Scientist: The target is the type I restriction enzyme R protein N terminus (HSDR_N), from Bacteroidota.

Target sequence: MTELVQLNFSEKYQIRLKQAQDKLYIFCLIRKKWFVYTPEEWVRQHVLNYLITDLGYSTSAIALEVIVPITGMKKRADIVIYQKEKPLIMVECKAPHIGITQATFDQIARYNIILGSQFLMVTNGLNHFYCMMDFEQKRYNFLKELPKI

Starting antibody Fv, numbered sequentially along each chain: VH: DVQLQESGPSLVKPSQTLSLTCSVTGDSITRNAWSWIRKFPGNRLEYMGYVDYDGDTDYNPSLKSRISITRDTSKNQYYLDLNSVTTEDTATYYCANFNIEYWGQGTLVTVSA VL: DIVLTQSPATLSVTPGNSVSLSCRASQSIIANLHWYQQKSHESPRLLIKYADDRASGIPSRFRGRGRGTRFRLSINSVETEDFGMYFCQQMIILPVTFGGGTKLEIK

The two are predicted to dock like this:
């Protein structure tokens, strides 16, 4: 692991890696643990830094792997940001080699019917997509950026 | 403003434990991670390790489990213990915050019989 | 461990002239390269973070650049207070490592 994929994020985030035994690990600043490095985790840590450093959200407002009960199933929203104890932004992270499709947004929108966040973000670290929910018309509208705090 | 101050003995005998204290003012030690760094004669800097805001540690493997970094949140202090020292451990020891932006003044520790 | 190699080891300059110090990483660290200055009998002082961001209070004559494995610190019109040791440092791939330093001295 001698070269890290360059993402379409700032390169000035405080990300930490370490080699232990034969494995590379990456630190998660929200879960406060070392995880085995994967390309998706690389993207996730950049998203977390983006939310905190660039957009100004508090670490206490961010939750990971949030359970969303959907018709007898338990699905996990990747990242949820709360404001005044209500979900504001739901984020789905993909590894950089995974393309982002309409099916991706439809799946995330289904989770969000239950969760109720006002904004969605989907990213593979190279392409970032943002939308705002319209719960009355049961659709979403693409945005150029997420709100800042 | 955050300020860091090292304290401890300036002379330690070989095979003993080197013990230093860093007193932190201007911030609670539970709100950051805190580091120990040393500078050897000849201007070589070595990062020793840190203790994070939850009290977990991560150490430079070069110190071969001789190192322990602990903290006392009630005193707003964190500590370095380096066991089984040799003359090769003679250095100026610095405490620093996680980003290595704030440094203490440094304390010279000589290991000599 | 990431090895940071600084060159030259010593750089002699007449005040008013400009210099450039080099730091090379043994593998890519993206832009995670920081520069410190240490004068005699002082603690190190952060100059540049993330290759090109001057730290608070650092004069504009200090400029950093680089990405990947090759980084430089430039000092335009060196002043007498600039003499001392300069270290590069990375902290993205633990353990944190420092370069061996460049001594900037009066010619």
């Amino acid at each position: 692991m001698t070269e890290l994929v360059q993402l379409n994020f700032s390169e000035k985030y405080q990300i930490r890696l370490k080699q232990a035994q034969d494995k590379l690990y990456i630190f998660c600043l929200i879960r406060k643990k070392w995880f085995v490095y994967t390309p998706e985790e690389w993207v996730r840590q950049h998203v977390l830094n983006y939310l905190i450093t660039d957009l100004g959200y508090s670490t206490s407002a961010i939750a990971l792997e949030v359970i969303v009960p959907i018709t007898g199933m338990k699905k996990r929203a990747d990242i949820v940001i709360y404001q005044k104890e209500k979900p504001l932004i739901m984020v789905e992270c993909k590894a950089p080699h995974i393309g982002i499709t309409q099916a991706t947004f439809d799946q995330i929108a289904r989770y969000n019917i239950i969760l109720g966040s006002q904004f969605l973000m989907v990213t593979n670290g190279l392409n970032h997509f943002y939308c705002m929910m319209d719960f009355e018309q049961k659709r979403y509208n693409f945005l150029k950026e997420l709100p800042k705090i | 403003d955050v300020q860091l101050q090292e304290s401890g003995p300036s002379l330690v005998k070989p095979s003993q434990t080197l013990s230093l204290t860093c007193s932190v003012t201007g911030d609670s030690i539970t709100r950051n991670a805190w580091s120990w760094i040393r500078k050897f004669p000849g201007n070589r800097l070595e990062y020793m390790g840190y203790v994070d805001y939850d009290g977990d540690t991560d150490y430079n493997p070069s110190l071969k489990s001789r190192i322990s970094i602990t903290r006392d949140t009630s005193k707003n202090q964190y500590y370095l213990d380096l066991n089984s020292v040799t003359t090769e451990d003679t250095a100026t020891y610095y405490c620093a915050n996680f980003n290595i932006e704030y440094w203490g003044q440094g304390t010279l520790v000589t290991v000599s019989a | 461990d990431i090895v940071l190699t600084q060159s030259p080891a010593t750089l002699s300059v007449t005040p008013g002239n400009s210099v450039s110090l080099s730091c090379r990483a043994s593998q890519s660290i993206i832009a995670n390269l920081h520069w410190y200055q240490q004068k005699s009998h002082e603690s190190p002082r952060l100059l540049i973070k993330y290759a090109d961001d001057r730290a608070s209070g650092i004069p504009s004559r200090f400029r950093g650049r680089g990405r990947g494995t090759r980084f430089r610190l430039s000092i335009n019109s060196v002043e007498t207070e600039d003499f001392g040791m300069y270290f590069c440092q990375q902290m993205i791939i633990l353990p944190v490592t420092f370069g061996g330093g460049t001594k900037l001295e009066i010619k």

All structures and binding outcomes here are computed, with nothing measured.

What does light D53N, in CDR-L2, do?

Colleague: Light D53 packs against target K12 and forms a salt bridge with it. The candidate ranks worse than the starting design, our reference. Asparagine only grazes K12, and heavy Y53 loses contact with target K32. Either loss may contribute, so this doesn't establish that the charge is required.

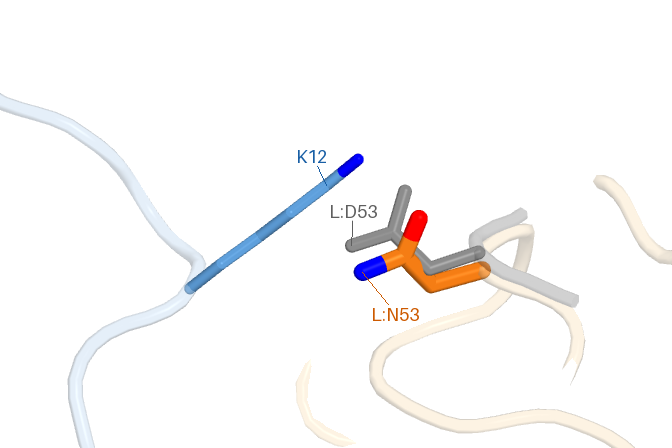
Light D53N beside target K12, with the old side chain gray, the new one orange and target residues blue. Here and below, any dashes link polar atoms that lie close in one sampled model; a bond that most other predictions lack is treated as absent in the text.

Scientist: And light I93V, in CDR-L3?

Colleague: The isoleucine rests against target L17. The swap is predicted to be tolerated, with no gain, so the reference stays. Valine still reaches L17, suggesting that the extra carbon is dispensable.

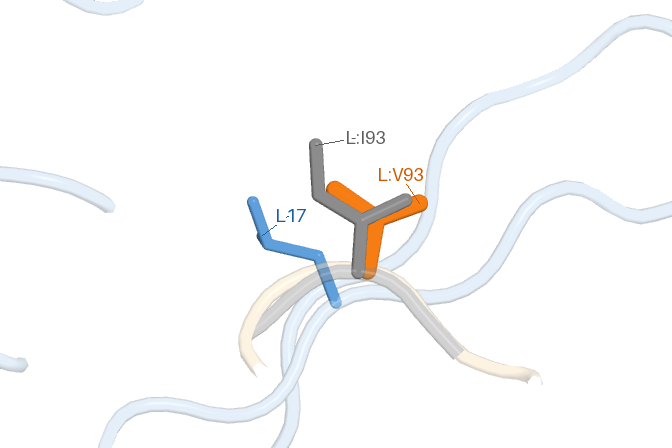
Light I93V with target L17.

Scientist: What about light V96T, further along that loop?

Colleague: The valine has no steady target contact. The predicted effect is neutral. Threonine makes none either, and its similar shape probably lets it fit despite the hydroxyl.

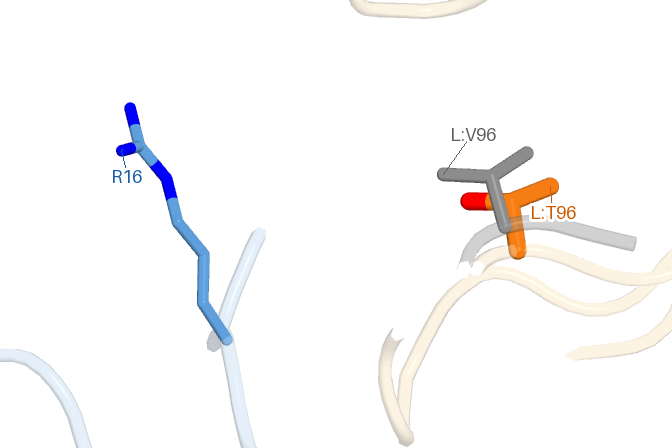
Light V96T with target R16.

Scientist: How does light S28G fare in CDR-L1?

Colleague: The serine has no lasting contact with the target. This candidate ranks about level with the reference. Glycine just brushes target L4, so the serine side chain seems to contribute little.

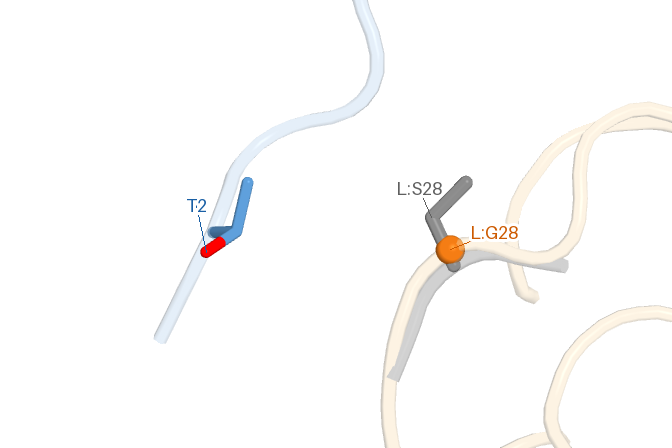
Light S28G with target T2.

Scientist: What happens with light L94S, in CDR-L3?

Colleague: The leucine packs against target W34, while its backbone hydrogen-bonds to that of target L17. The swap is predicted to be very damaging and is dropped. Serine keeps the backbone bond but lies against target K18 instead of W34, and heavy D54 loses its salt bridge to target K32. A small polar residue probably lacks the hydrophobic bulk needed beside these target strands.

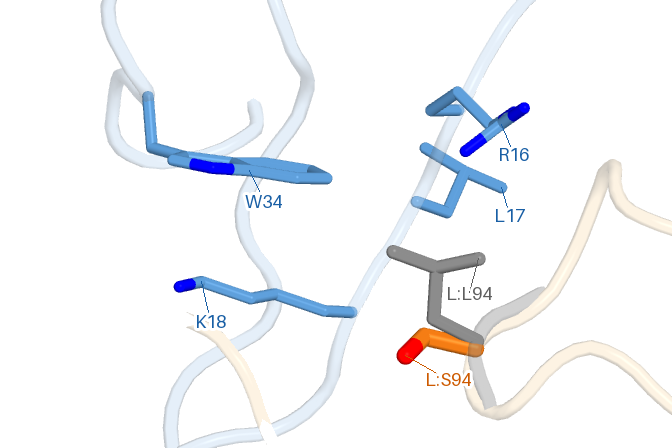
Light L94S with target R16, L17, K18 and W34.

Scientist: And light I30F, in CDR-L1?

Colleague: The isoleucine touches target L4, E11 and W42. By the model, the candidate is about as likely to bind as the reference, which stays. Phenylalanine keeps L4 and W42 and trades E11 for Q6. This partly hydrophobic patch apparently accepts a ring without rewarding it.

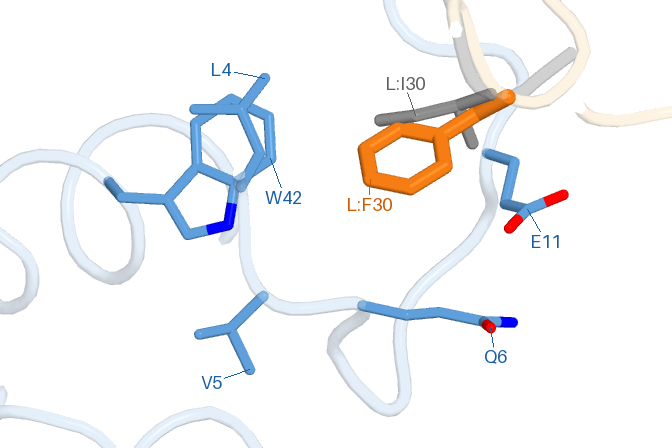
Light I30F with target L4, V5, Q6, E11 and W42.

Scientist: What does light Y50N do in CDR-L2?

Colleague: The tyrosine lies against target K12 and Y13. The swap is predicted to weaken binding greatly and isn't kept. Asparagine still touches K12 and hydrogen-bonds to its backbone and to target Q14, but loses Y13. The new polar bonds apparently cannot replace the ring's broad packing surface.

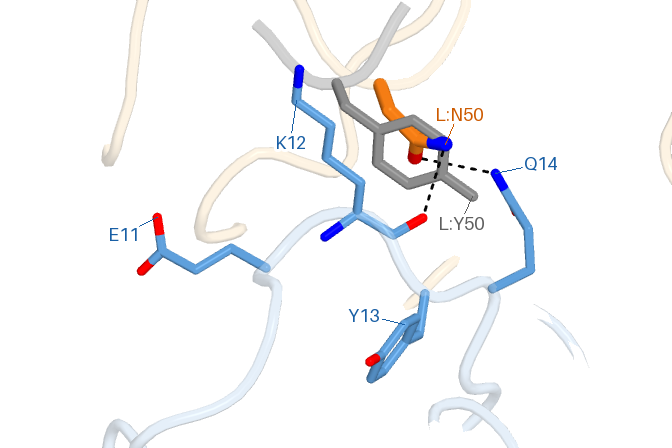
Light Y50N with target E11, K12, Y13 and Q14.

Scientist: What if light S28 becomes tyrosine, S28Y?

Colleague: That serine, again, has no steady contact. The ranking is essentially unchanged, so we retain the reference. Tyrosine packs against target L4, but with glycine also neutral, this position looks peripheral.

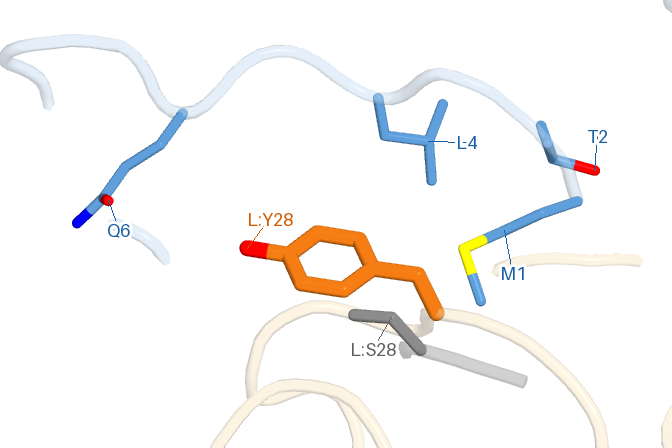
Light S28Y with target M1, T2, L4 and Q6.

Scientist: How about heavy I100L, in CDR-H3?

Colleague: The isoleucine makes no steady target contact. The predicted effect is positive, and this candidate becomes the reference. Leucine makes none either. Elsewhere, light Y50 gains hydrogen bonds to target Q14, heavy D52 pairs with target R16, and heavy D54 loses its bridge to target K32. The D52 bridge also appears in neutral candidates, so it is a poor explanation. Leucine may reposition the loop, but the contacts don't settle the cause.

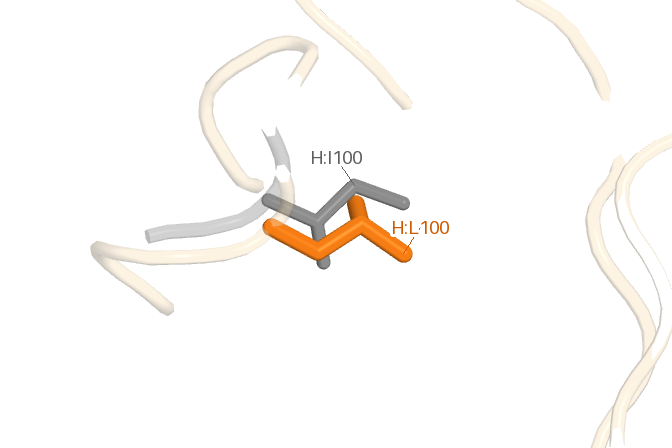
Heavy I100L, with no target residue close enough to be drawn.

Scientist: On that reference, what does heavy A33E do in CDR-H1?

Colleague: The alanine has no consistent contact with the target. The swap is predicted to strengthen binding, so it joins heavy I100L in the reference. Glutamate forms a salt bridge with target R16, while heavy D52 gives up its own. Heavy N99 regains a hydrogen bond to target Q14 as light Y50 loses its bonds there. The long acidic side chain is probably better placed to meet the arginine's positive charge.

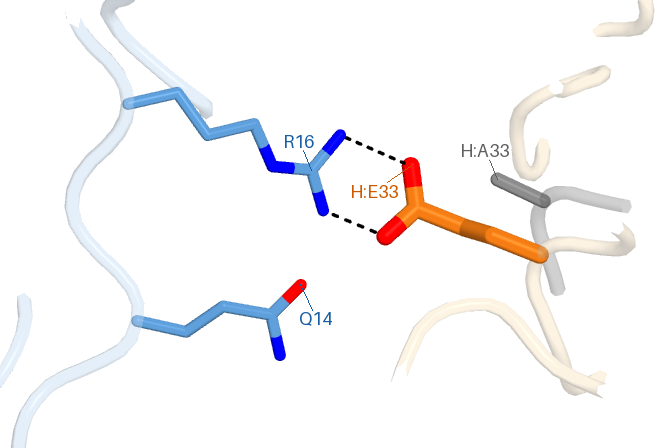
Heavy A33E with target Q14 and R16.

Scientist: And heavy Y53S, in CDR-H2?

Colleague: The tyrosine touches target K32 in the starting design but has no steady contact in the current reference. The predicted effect is neutral, and the swap is left out. Serine hydrogen-bonds to K32, which may add little because polar groups can also bond to water.

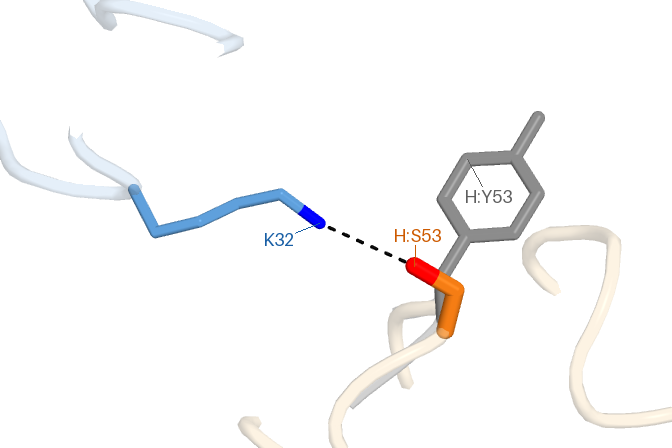
Heavy Y53S with target K32.

Scientist: What about light L94F?

Colleague: The leucine still has its backbone bond to target L17 and its packing against target W34. Phenylalanine is predicted to be tolerated, without displacing the reference. It keeps the backbone bond and, like serine, touches target K18 instead of W34. Losing W34 alone therefore seems insufficient to explain serine's result. Hydrophobic bulk fits both outcomes, although the references differ. Light A31 also meets target E11, and light R67 hydrogen-bonds to target Q6.

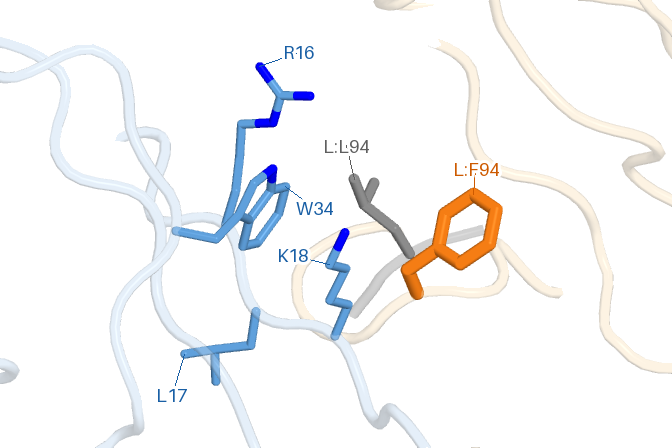
Light L94F with target R16, L17, K18 and W34.

Scientist: How does light I30L compare?

Colleague: The isoleucine sits against target L4, E11 and W42. This candidate is more likely to bind, by the model, and becomes the reference. Leucine touches L4, Q6 and W42, as phenylalanine does on the earlier reference. The light A31 and R67 contacts just described appear too, but they bring no gain with light L94F. Leucine's shape may simply fit better, since the contacts alone don't explain the improvement.

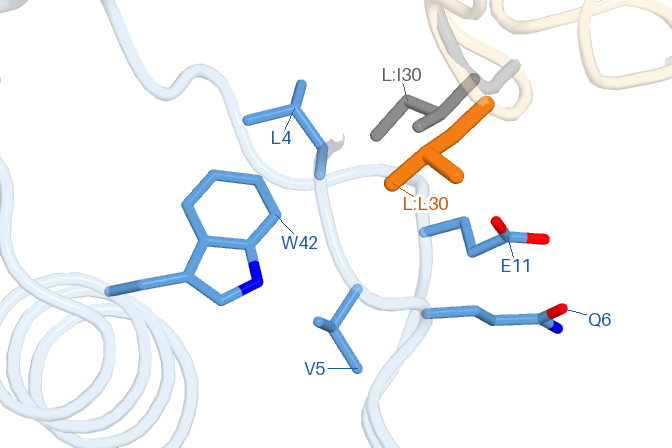
Light I30L with target L4, V5, Q6, E11 and W42.

Scientist: And light D53S?

Colleague: The aspartate forms a salt bridge with target K12. The candidate ranks about the same, so the reference stands. Serine hydrogen-bonds to K12, and light Q27 picks up contact with target M1. Since asparagine hardly engages K12, a polar bond to the lysine may matter more than charge, though these swaps start from different references.

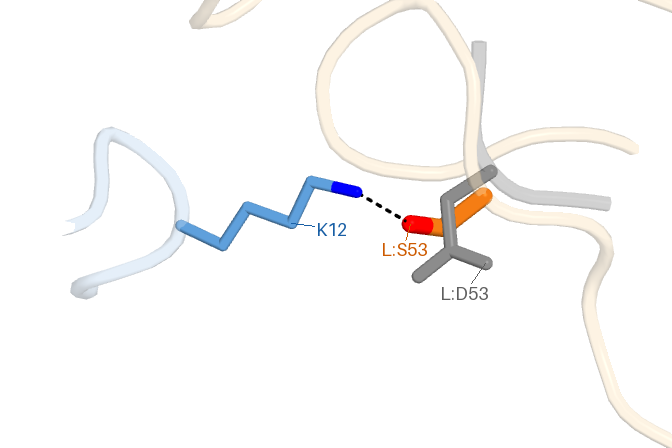
Light D53S with target K12.

Scientist: Which design comes out best overall?

Colleague: The one carrying heavy I100L, heavy A33E and light I30L. It ranks far better than the start, and its interface is predicted with confidence.

Its sequence is: VH: DVQLQESGPSLVKPSQTLSLTCSVTGDSITRNEWSWIRKFPGNRLEYMGYVDYDGDTDYNPSLKSRISITRDTSKNQYYLDLNSVTTEDTATYYCANFNLEYWGQGTLVTVSA VL: DIVLTQSPATLSVTPGNSVSLSCRASQSILANLHWYQQKSHESPRLLIKYADDRASGIPSRFRGRGRGTRFRLSINSVETEDFGMYFCQQMIILPVTFGGGTKLEIK

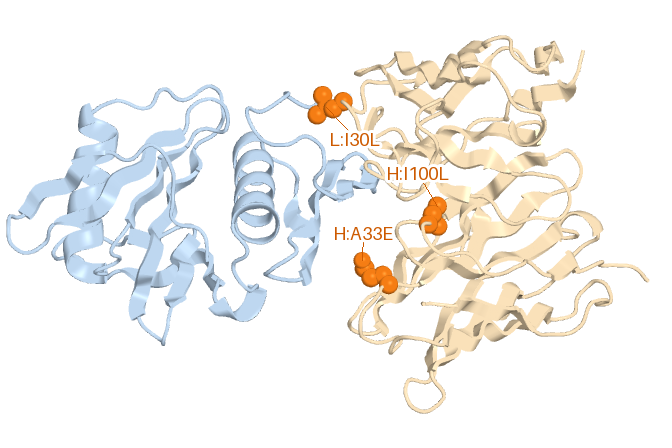
The whole final complex, with the target pale blue, the binder pale orange and side chains that differ from the start as orange spheres.

Scientist: So what does this target want from a binder?

Colleague: The predictions favor acidic side chains facing its basic residues: heavy E33 at target R16, heavy D58 at K18, heavy D54 at K32, and light D52 and D53 at K12. Among these, the swaps directly support heavy E33, while light 53 also accepts serine.

They favor hydrophobic packing too: leucine at light 30 against target L4, Q6 and W42, tyrosine at light 50 against K12 and Y13, and leucine or phenylalanine at light 94. Leucine is preferred at heavy 100, apparently indirectly.

The modelled interface also rests on positions left unvaried. Light I92 shares the backbone pairing with target L17, heavy Y50 and F98 pack against R16, heavy N99 bonds to Q14, and light framework R67 engages Q6 and E11.

The predictions argue against small polar replacements at light 50 and 94, and against asparagine at light 53. The swaps tried at light 28, 93 and 96 and heavy 53 make little predicted difference, even when they add a contact.